# Designing a minibinder against a Maridesulfovibrio substrate-binding domain-containing protein

Target sequence: MTLKVKVYAAGSLRKVLPVLFEQAGIEAEIEFGPSGVLKDRIAGGESVDLFFSANKMHGSSLAASGLSSEPIAFAHNELCLFGRSDVIGNRNPLQVMLDEQVRLGTSTPIDDPGGDYAFMAFDKAEMLQSGATAALKNKALPLVGGKNSKIRDGSNSPVHVLFEKSLVDVFLGYKTTAQAVKSGIDGIEIVELSAKMQVQAEYTVVVIRESAQGALALDLLGSEESRNLLVSEGFSN

Starting binder sequence: SEEEEALAAILAELLEDPDDEEVAERKIELFKENDGDLNVLFQFFYRQYVKFKELGYTDYADKVDIFLQAIIDEMADEDDDQ

Folding the sequences together gives this model.
Amino acid sequence: MTLKVKVYAAGSLRKVLPVLFEQAGIEAEIEFGPSGVLKDRIAGGESVDLFFSANKMHGSSLAASGLSSEPIAFAHNELCLFGRSDVIGNRNPLQVMLDEQVRLGTSTPIDDPGGDYAFMAFDKAEMLQSGATAALKNKALPLVGGKNSKIRDGSNSPVHVLFEKSLVDVFLGYKTTAQAVKSGIDGIEIVELSAKMQVQAEYTVVVIRESAQGALALDLLGSEESRNLLVSEGFSN
Amino acid sequence: SEEEEALAAILAELLEDPDDEEVAERKIELFKENDGDLNVLFQFFYRQYVKFKELGYTDYADKVDIFLQAIIDEMADEDDDQ
């Protein structure tokens, strides 16, 4: 009999989720990756106790197929632009992203909700400047988060590698990712998106396989202590 | 444009060729030798990848995805030469 909760989780939860389980006194074996990739592996027959996704759609898809419980929302994240401070300067984020001299990274749409959210922000950019959606979608470099992506750092997010190897100048992604990259790489600046471009990412959990420890973990996600930890790491309600 | 025609030609060859890393690397090298921008190459093939995925052309999408990874590897290797 195993005592560990087996977990697949969105990569953006890499810092916070182990701490949540540790605070709860629950031993967990967590594999992180793009939520869409992990969803497909579960749909293909892989078994875990809990699946933490960066969107509602992946859990809803598994539930509709009879493979999981209905998704339960537990946290939200927001986007920001972050990257080389000498590239960002004092310009607003849309101006930076539209600059043809600026290499703009994102995660990979479809496989990784972070990529989907970035491209949704590109859709919203049209309200600020005509033609922005097409320009941004055509120039973006979705270099991480794809199912066949080889960019990984075992201790950090794949986005760390993009800046370490100078593959991008700026990245449109989660505020939680931006803070982690800034803490580990000198010369990173974080810029808030205009409210009109902002996208709120909804994080959900589903039960794939029932277990006593998994049920306890779900109950504890609703606790004040868990919410305080999520907020301290940059997530919101 | 001439770059768009070159990119389309590379795509056509890629879809006919076997999945071979050396063949992919040579296509990338030839593109660079003709003053091609690797970011532009990646952007073009990424759009094709999305298109094939949406159409359900899984075999084509997989071929393009392998090529995309080869482009990323070349981007990363250029920085290591400094």

All structures here come from a model, and every effect on binding is predicted from them, not measured.

## 1. What does glutamate in place of Asp80 do?

The swap is predicted to be tolerated, and the starting design remains the running best. In helix 4 of the binder, Asp80 forms a salt bridge with the target's Lys165. Glutamate keeps the charge and adds reach, but the model cannot place this design reliably, so the bridge's fate is uncertain.

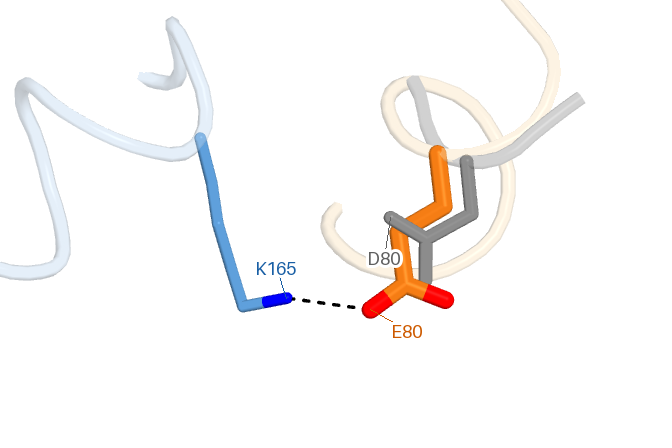
Glutamate in place of Asp80 near Lys165, with the old side chain gray, the new one orange and target residues blue. Dashes in these pictures mark polar contacts in a single prediction; only those that persist from model to model count as bonds in the text.

## 2. How does methionine in place of Phe42 fare?

This design is less likely to bind, by the model, and is set aside. From helix 3, Phe42 rests against Leu141, Pro142 and Leu143, a hydrophobic stretch of target loop. No dependable pose emerges with methionine, but a flexible chain may cover this patch less well than a broad ring.

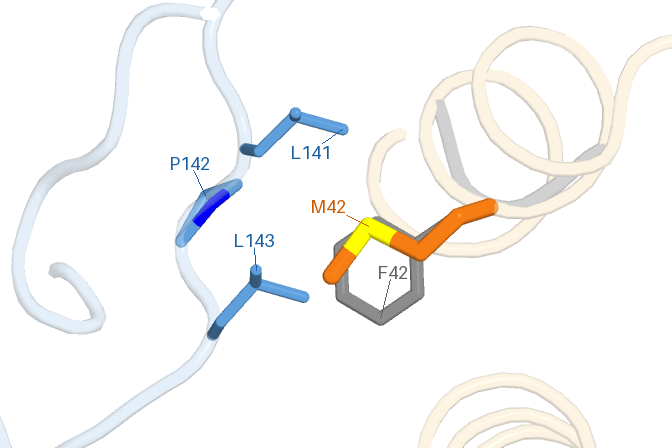
Methionine in place of Phe42, overlaid on the earlier pose, with the target's Leu141, Pro142 and Leu143.

## 3. What about arginine in place of Ala76?

The swap is expected to reduce affinity and is dropped. Ala76, in helix 4, lies against the target's Lys165. The new pose is uncertain, though a long, positive side chain could be repelled by that lysine.

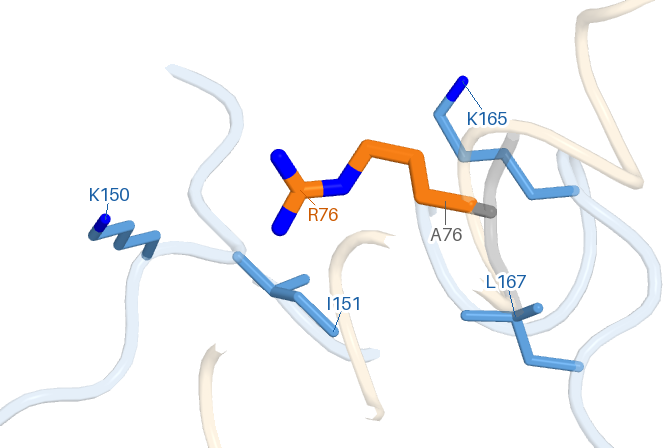
Arginine in place of Ala76, overlaid on the earlier pose, with the target's Lys150, Ile151, Lys165 and Leu167.

## 4. And lysine in place of Ala76?

Lysine is also predicted to be damaging, so alanine stays. Again the model settles on no trustworthy arrangement. Both swaps bring positive charge toward the target's Lys165, which suggests repulsion without ruling out other large side chains.

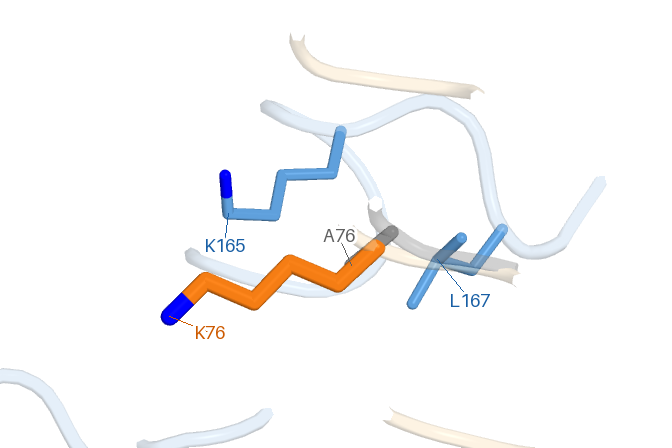
Lysine in place of Ala76, overlaid on the earlier pose, with the target's Lys165 and Leu167.

## 5. What follows from arginine in place of Tyr49?

The model makes this design far more likely to bind, and it becomes the running best. Tyr49, in helix 3, only grazes the target's Asp111 and Lys147. Arginine forms a salt bridge with Asp111 and a hydrogen bond to the backbone of the target's Pro109, both natural uses of its positive guanidinium group.

These bonds probably outweigh the losses elsewhere: the binder's Asp65 gives up its hydrogen bond to the target's Asn148, and its Gln43 and Ile72 lose some packing. The binder's Met75 also gains contact with the target's Leu167.

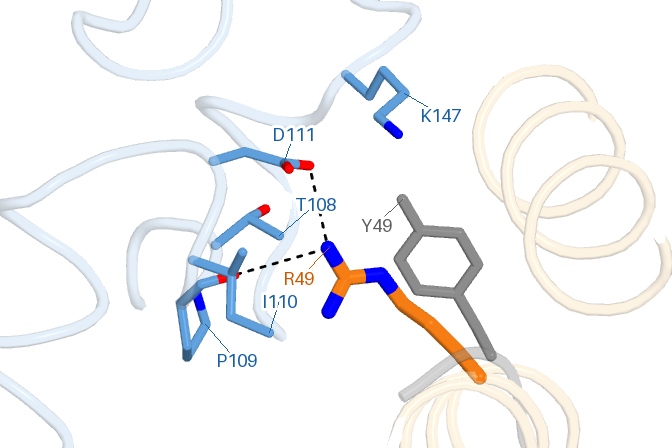
Arginine in place of Tyr49, with the target's Pro109, Asp111 and Lys147.

## 6. How does alanine in place of Asp79 compare?

It is expected to enhance affinity and joins Arg49 in the running best. Both side chains lean on the target's Lys165 from helix 4, but aspartate makes no salt bridge there. Alanine may keep the contact without the cost of shielding a charge from water, and it favors helices. In addition, the binder's Tyr46 now meets the target's Pro109 and Phe119, and its Gln43 regains packing against the target's Lys139.

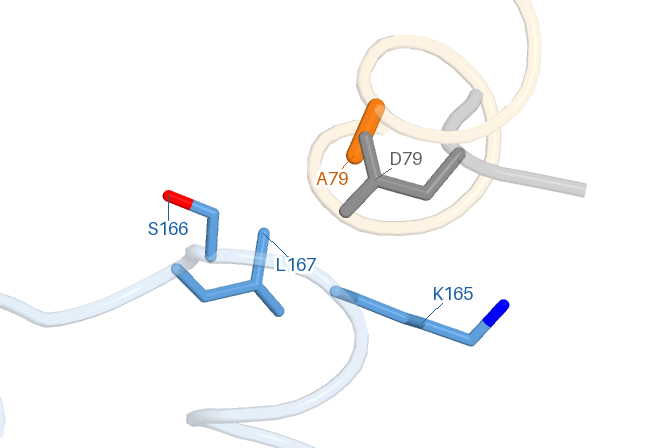
Alanine in place of Asp79, with the target's Lys165, Ser166 and Leu167.

## 7. What if threonine goes in place of Ile66, tyrosine in place of Ala79 and tryptophan in place of Asp80?

Together these helix 4 swaps are predicted to be tolerated, leaving the running best as it is. The binder adopts a different pose. Tyr79 lies against the target's His160, Val161 and Glu164 instead of Lys165, while Trp80 loses the salt bridge and finds no lasting partner. Position 66 just brushes the target's Asn148 either way. Gains and losses may cancel.

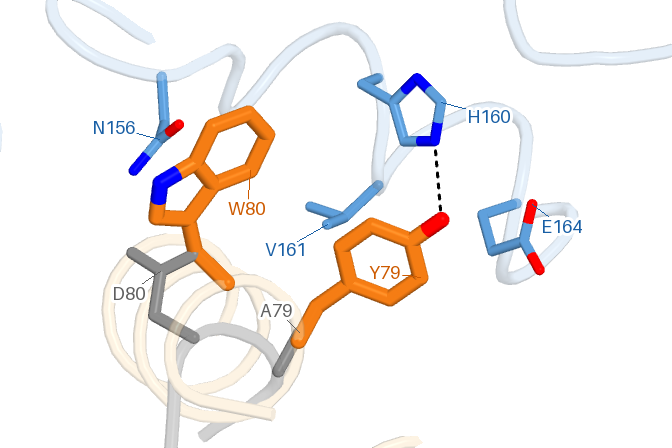
Tyrosine in place of Ala79 and tryptophan in place of Asp80, with the old binder overlaid on the new pose beside the target's His160, Val161 and Glu164.

## 8. What comes of glutamate in place of Asp73?

Affinity is expected to fall, so aspartate stays. Asp73, in helix 4, both nestles against the target's Lys150 and forms a salt bridge with it; glutamate keeps only the bridge. The binder's Arg49 also loses its backbone hydrogen bond, and its Asp65 loses its packing and salt bridge with the target's Lys147. The extra length may nudge the binder out of position.

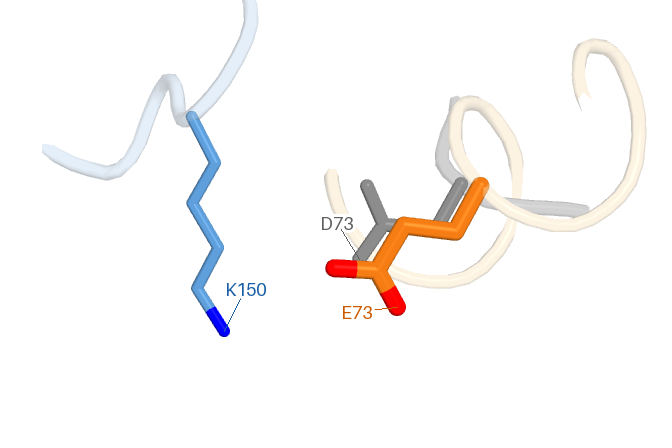
Glutamate in place of Asp73, with the target's Lys150.

## 9. Does glutamine in place of Glu78 matter?

By the model, binding is about as likely as before, and the swap is not kept. Neither side chain at this helix 4 position contacts the target consistently, which probably explains why removing the charge changes so little.

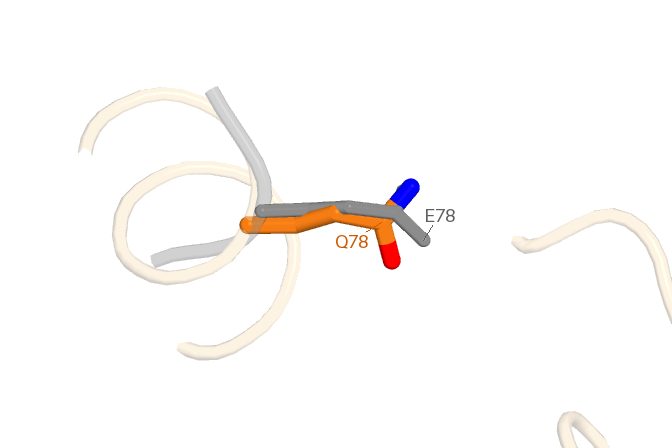
Glutamine in place of Glu78, with no target residue near enough to draw.

## 10. What happens with glycine in place of Arg49, valine in place of Ile72 and glutamate in place of Asp80?

The combination is predicted to be severely damaging and is discarded. Gly49 loses arginine's bonds to the target's Pro109 and Asp111. Val72 touches the target's Ile151 instead of Leu143, while Glu80 preserves the bridge to Lys165.

Elsewhere, the binder's Tyr46 leaves the target's Pro109 and Phe119, and its Asp62 loses a bridge to Lys147, although its Asp65 regains the bond to Asn148. Given design 5, losing arginine is the likeliest cause, but it is not isolated here.

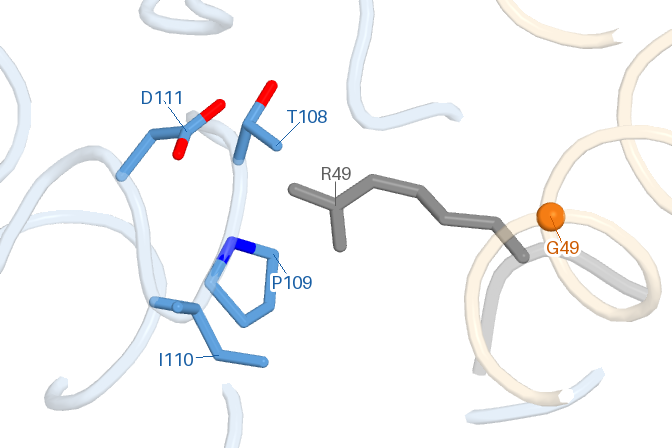
Glycine in place of Arg49, with the target's Pro109, Ile110 and Asp111.

## 11. What is the effect of leucine in place of Glu4?

Predicted affinity hardly moves, and the running best stands. Position 4, in helix 1, has no stable contact with the target as either residue. The binder's Asp65 loses its salt bridge to the target's Lys147, for no evident reason.

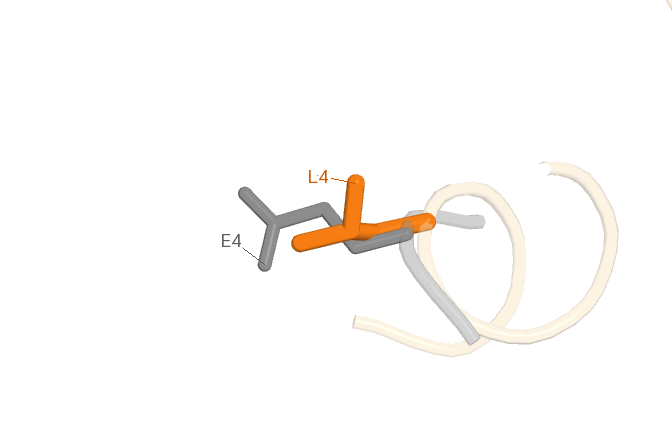
Leucine in place of Glu4, with no target residue near enough to draw.

## 12. How about aspartate in place of Gln69?

This swap is expected to reduce affinity sharply and is left behind. Gln69, in helix 4, lies along the target's Asn148 and Ser149, whereas the shorter aspartate reaches only Asn148. The binder's Asp65 also loses its packing and salt bridge with the target's Lys147. This loop seems to suit a longer, neutral amide better than another acid.

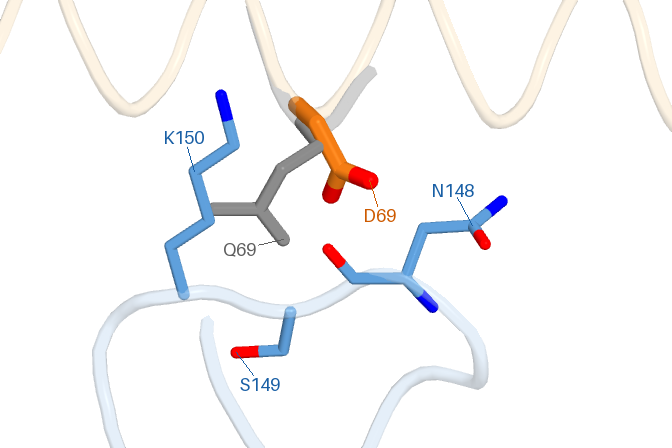
Aspartate in place of Gln69, with the target's Asn148, Ser149 and Lys150.

## 13. What about methionine in place of Asn39, asparagine in place of Gln43 and valine in place of Arg49?

This design is far less likely to bind, by the model, and goes no further. In the running best, Asn39 and Gln43 touch the target's Leu141, and Gln43 hydrogen-bonds to the backbone of the target's Lys139. The new pose is unreliable. Valine cannot make arginine's polar bonds, and asparagine may fall short of that backbone, but these helix 3 swaps cannot be judged separately.

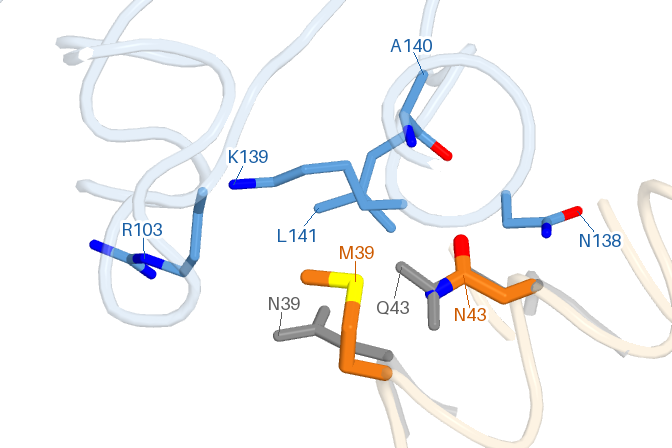
Asparagine in place of Gln43 and methionine in place of Asn39, overlaid on the earlier pose, with the target's Lys139 and Leu141.

## 14. Where does histidine in place of Ile72 lead?

A large drop in affinity is predicted, so isoleucine stays. Both residues touch the target's Leu143 from helix 4, but a polar ring probably fits this hydrophobic spot poorly. The disturbance spreads: the binder's Arg49 loses its backbone hydrogen bond, and its Asp65 and Ala76 no longer rest against the target's Lys147 and Lys165, respectively.

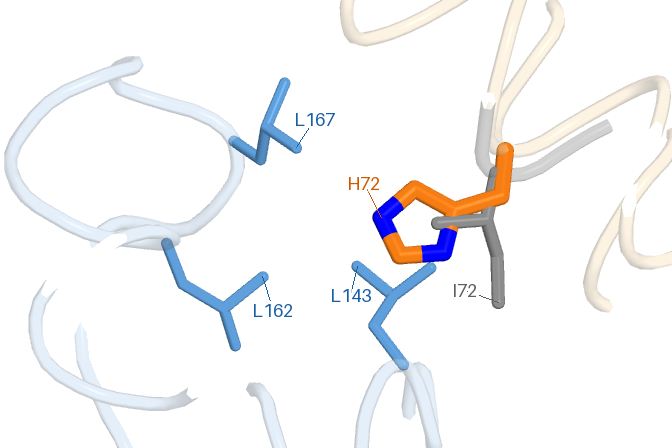
Histidine in place of Ile72, with the target's Leu143, Leu162 and Leu167.

## 15. What results from leucine in place of Phe42, asparagine in place of Arg47 and glutamate in place of Asp62?

The set is predicted to be highly damaging and is not adopted. Beforehand, Phe42 covers the target's hydrophobic loop, Arg47 skims its Asn138, and Asp62 pairs with its Lys147. Afterward, no pose can be trusted. Losing the aromatic ring is a plausible cause, echoing design 2, though the other swaps may contribute.

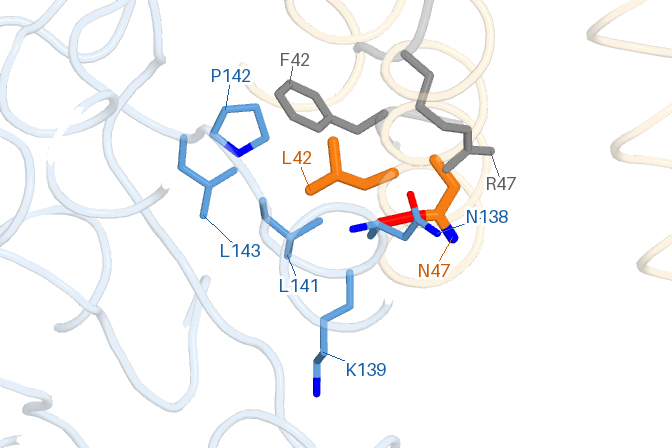
Leucine in place of Phe42 and asparagine in place of Arg47, with the target's Asn138, Leu141, Pro142 and Leu143.

## 16. What happens with methionine in place of Asn39, valine in place of Ile72 and histidine in place of Ala76?

The trio is predicted to be advantageous and enters the running best. Met39 and Val72 keep their predecessors' contacts with the target's Leu141 and Leu143, respectively. His76 hydrogen-bonds to the target's Arg152 and Lys165 and rests against both, as well as Leu167. The binder's Asp73 gains a salt bridge to Arg152, while its Gln43 loses packing against the target's Lys139.

Unlike arginine or lysine, histidine is usually neutral and can accept hydrogen bonds from basic neighbors. That may explain the gain, though no swap here is tested alone.

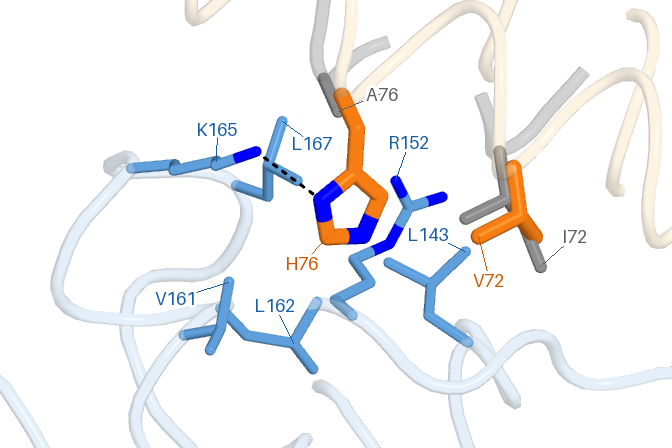
Histidine in place of Ala76 and valine in place of Ile72, with the target's Leu143, Arg152, Lys165 and Leu167.

## 17. How do phenylalanine in place of Tyr46, arginine in place of Ile66 and leucine in place of Asp80 fare?

They are expected to reduce affinity and are not kept. Phe46, in helix 3, meets the target's Arg103 and Leu141 instead of Phe119 and Pro142. Arg66 finds no regular partner, and Leu80 trades the Lys165 salt bridge for contact with the target's Arg152. The binder's His76 loses its hydrogen bond to Lys165. New packing by the binder's Met39 and His76, against the target's Leu167 and Val161, apparently does not compensate, and no single swap can be blamed.

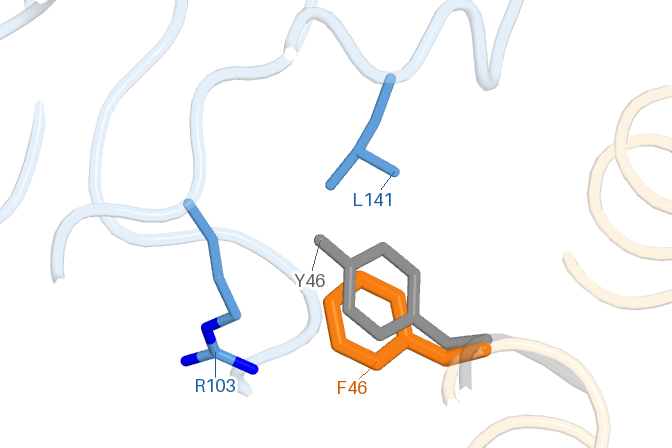
Phenylalanine in place of Tyr46, with the old binder overlaid on the new pose beside the target's Arg103 and Leu141.

## What does this target want from a binder?

The best overall is design 16, which carries Met39, Arg49, Val72, His76 and Ala79. The model is confident of its interface and finds it far more likely to bind than the start.

Its sequence: SEEEEALAAILAELLEDPDDEEVAERKIELFKENDGDLMVLFQFFYRQRVKFKELGYTDYADKVDIFLQAIVDEMHDEADDQ

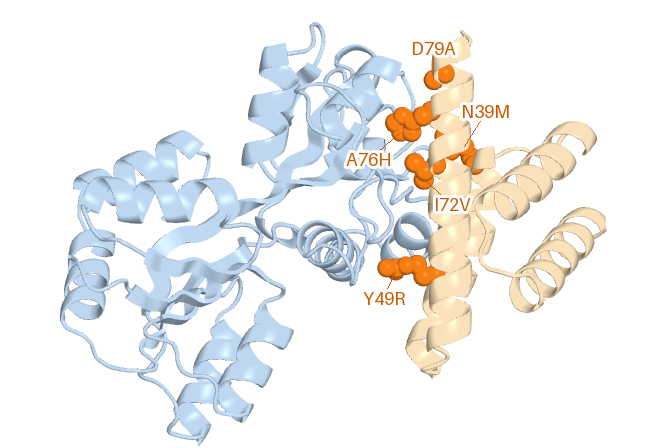
The final complex, with the target pale blue, the binder pale orange and side chains that differ from the start as orange spheres.

On binder helix 3, the predictions favor arginine at 49 to engage the target's Asp111 and Pro109 backbone, and phenylalanine at 42 over its Leu141, Pro142 and Leu143. The binder's Met39, Gln43 and Tyr46 complete this face, though none is tested alone.

On helix 4, they favor glutamine at 69, an aliphatic residue at 72, the short acid aspartate at 73 and alanine over aspartate at 79. Histidine at 76 looks useful as part of its trio. The binder's Asp62 and Asp65 pair with the target's Lys147, and its Asp80 with Lys165, although position 80 appears more forgiving.

The predictions argue against replacing the binder's Arg49 or Phe42, and against aspartate at 69, histidine at 72, glutamate at 73, and arginine or lysine at 76.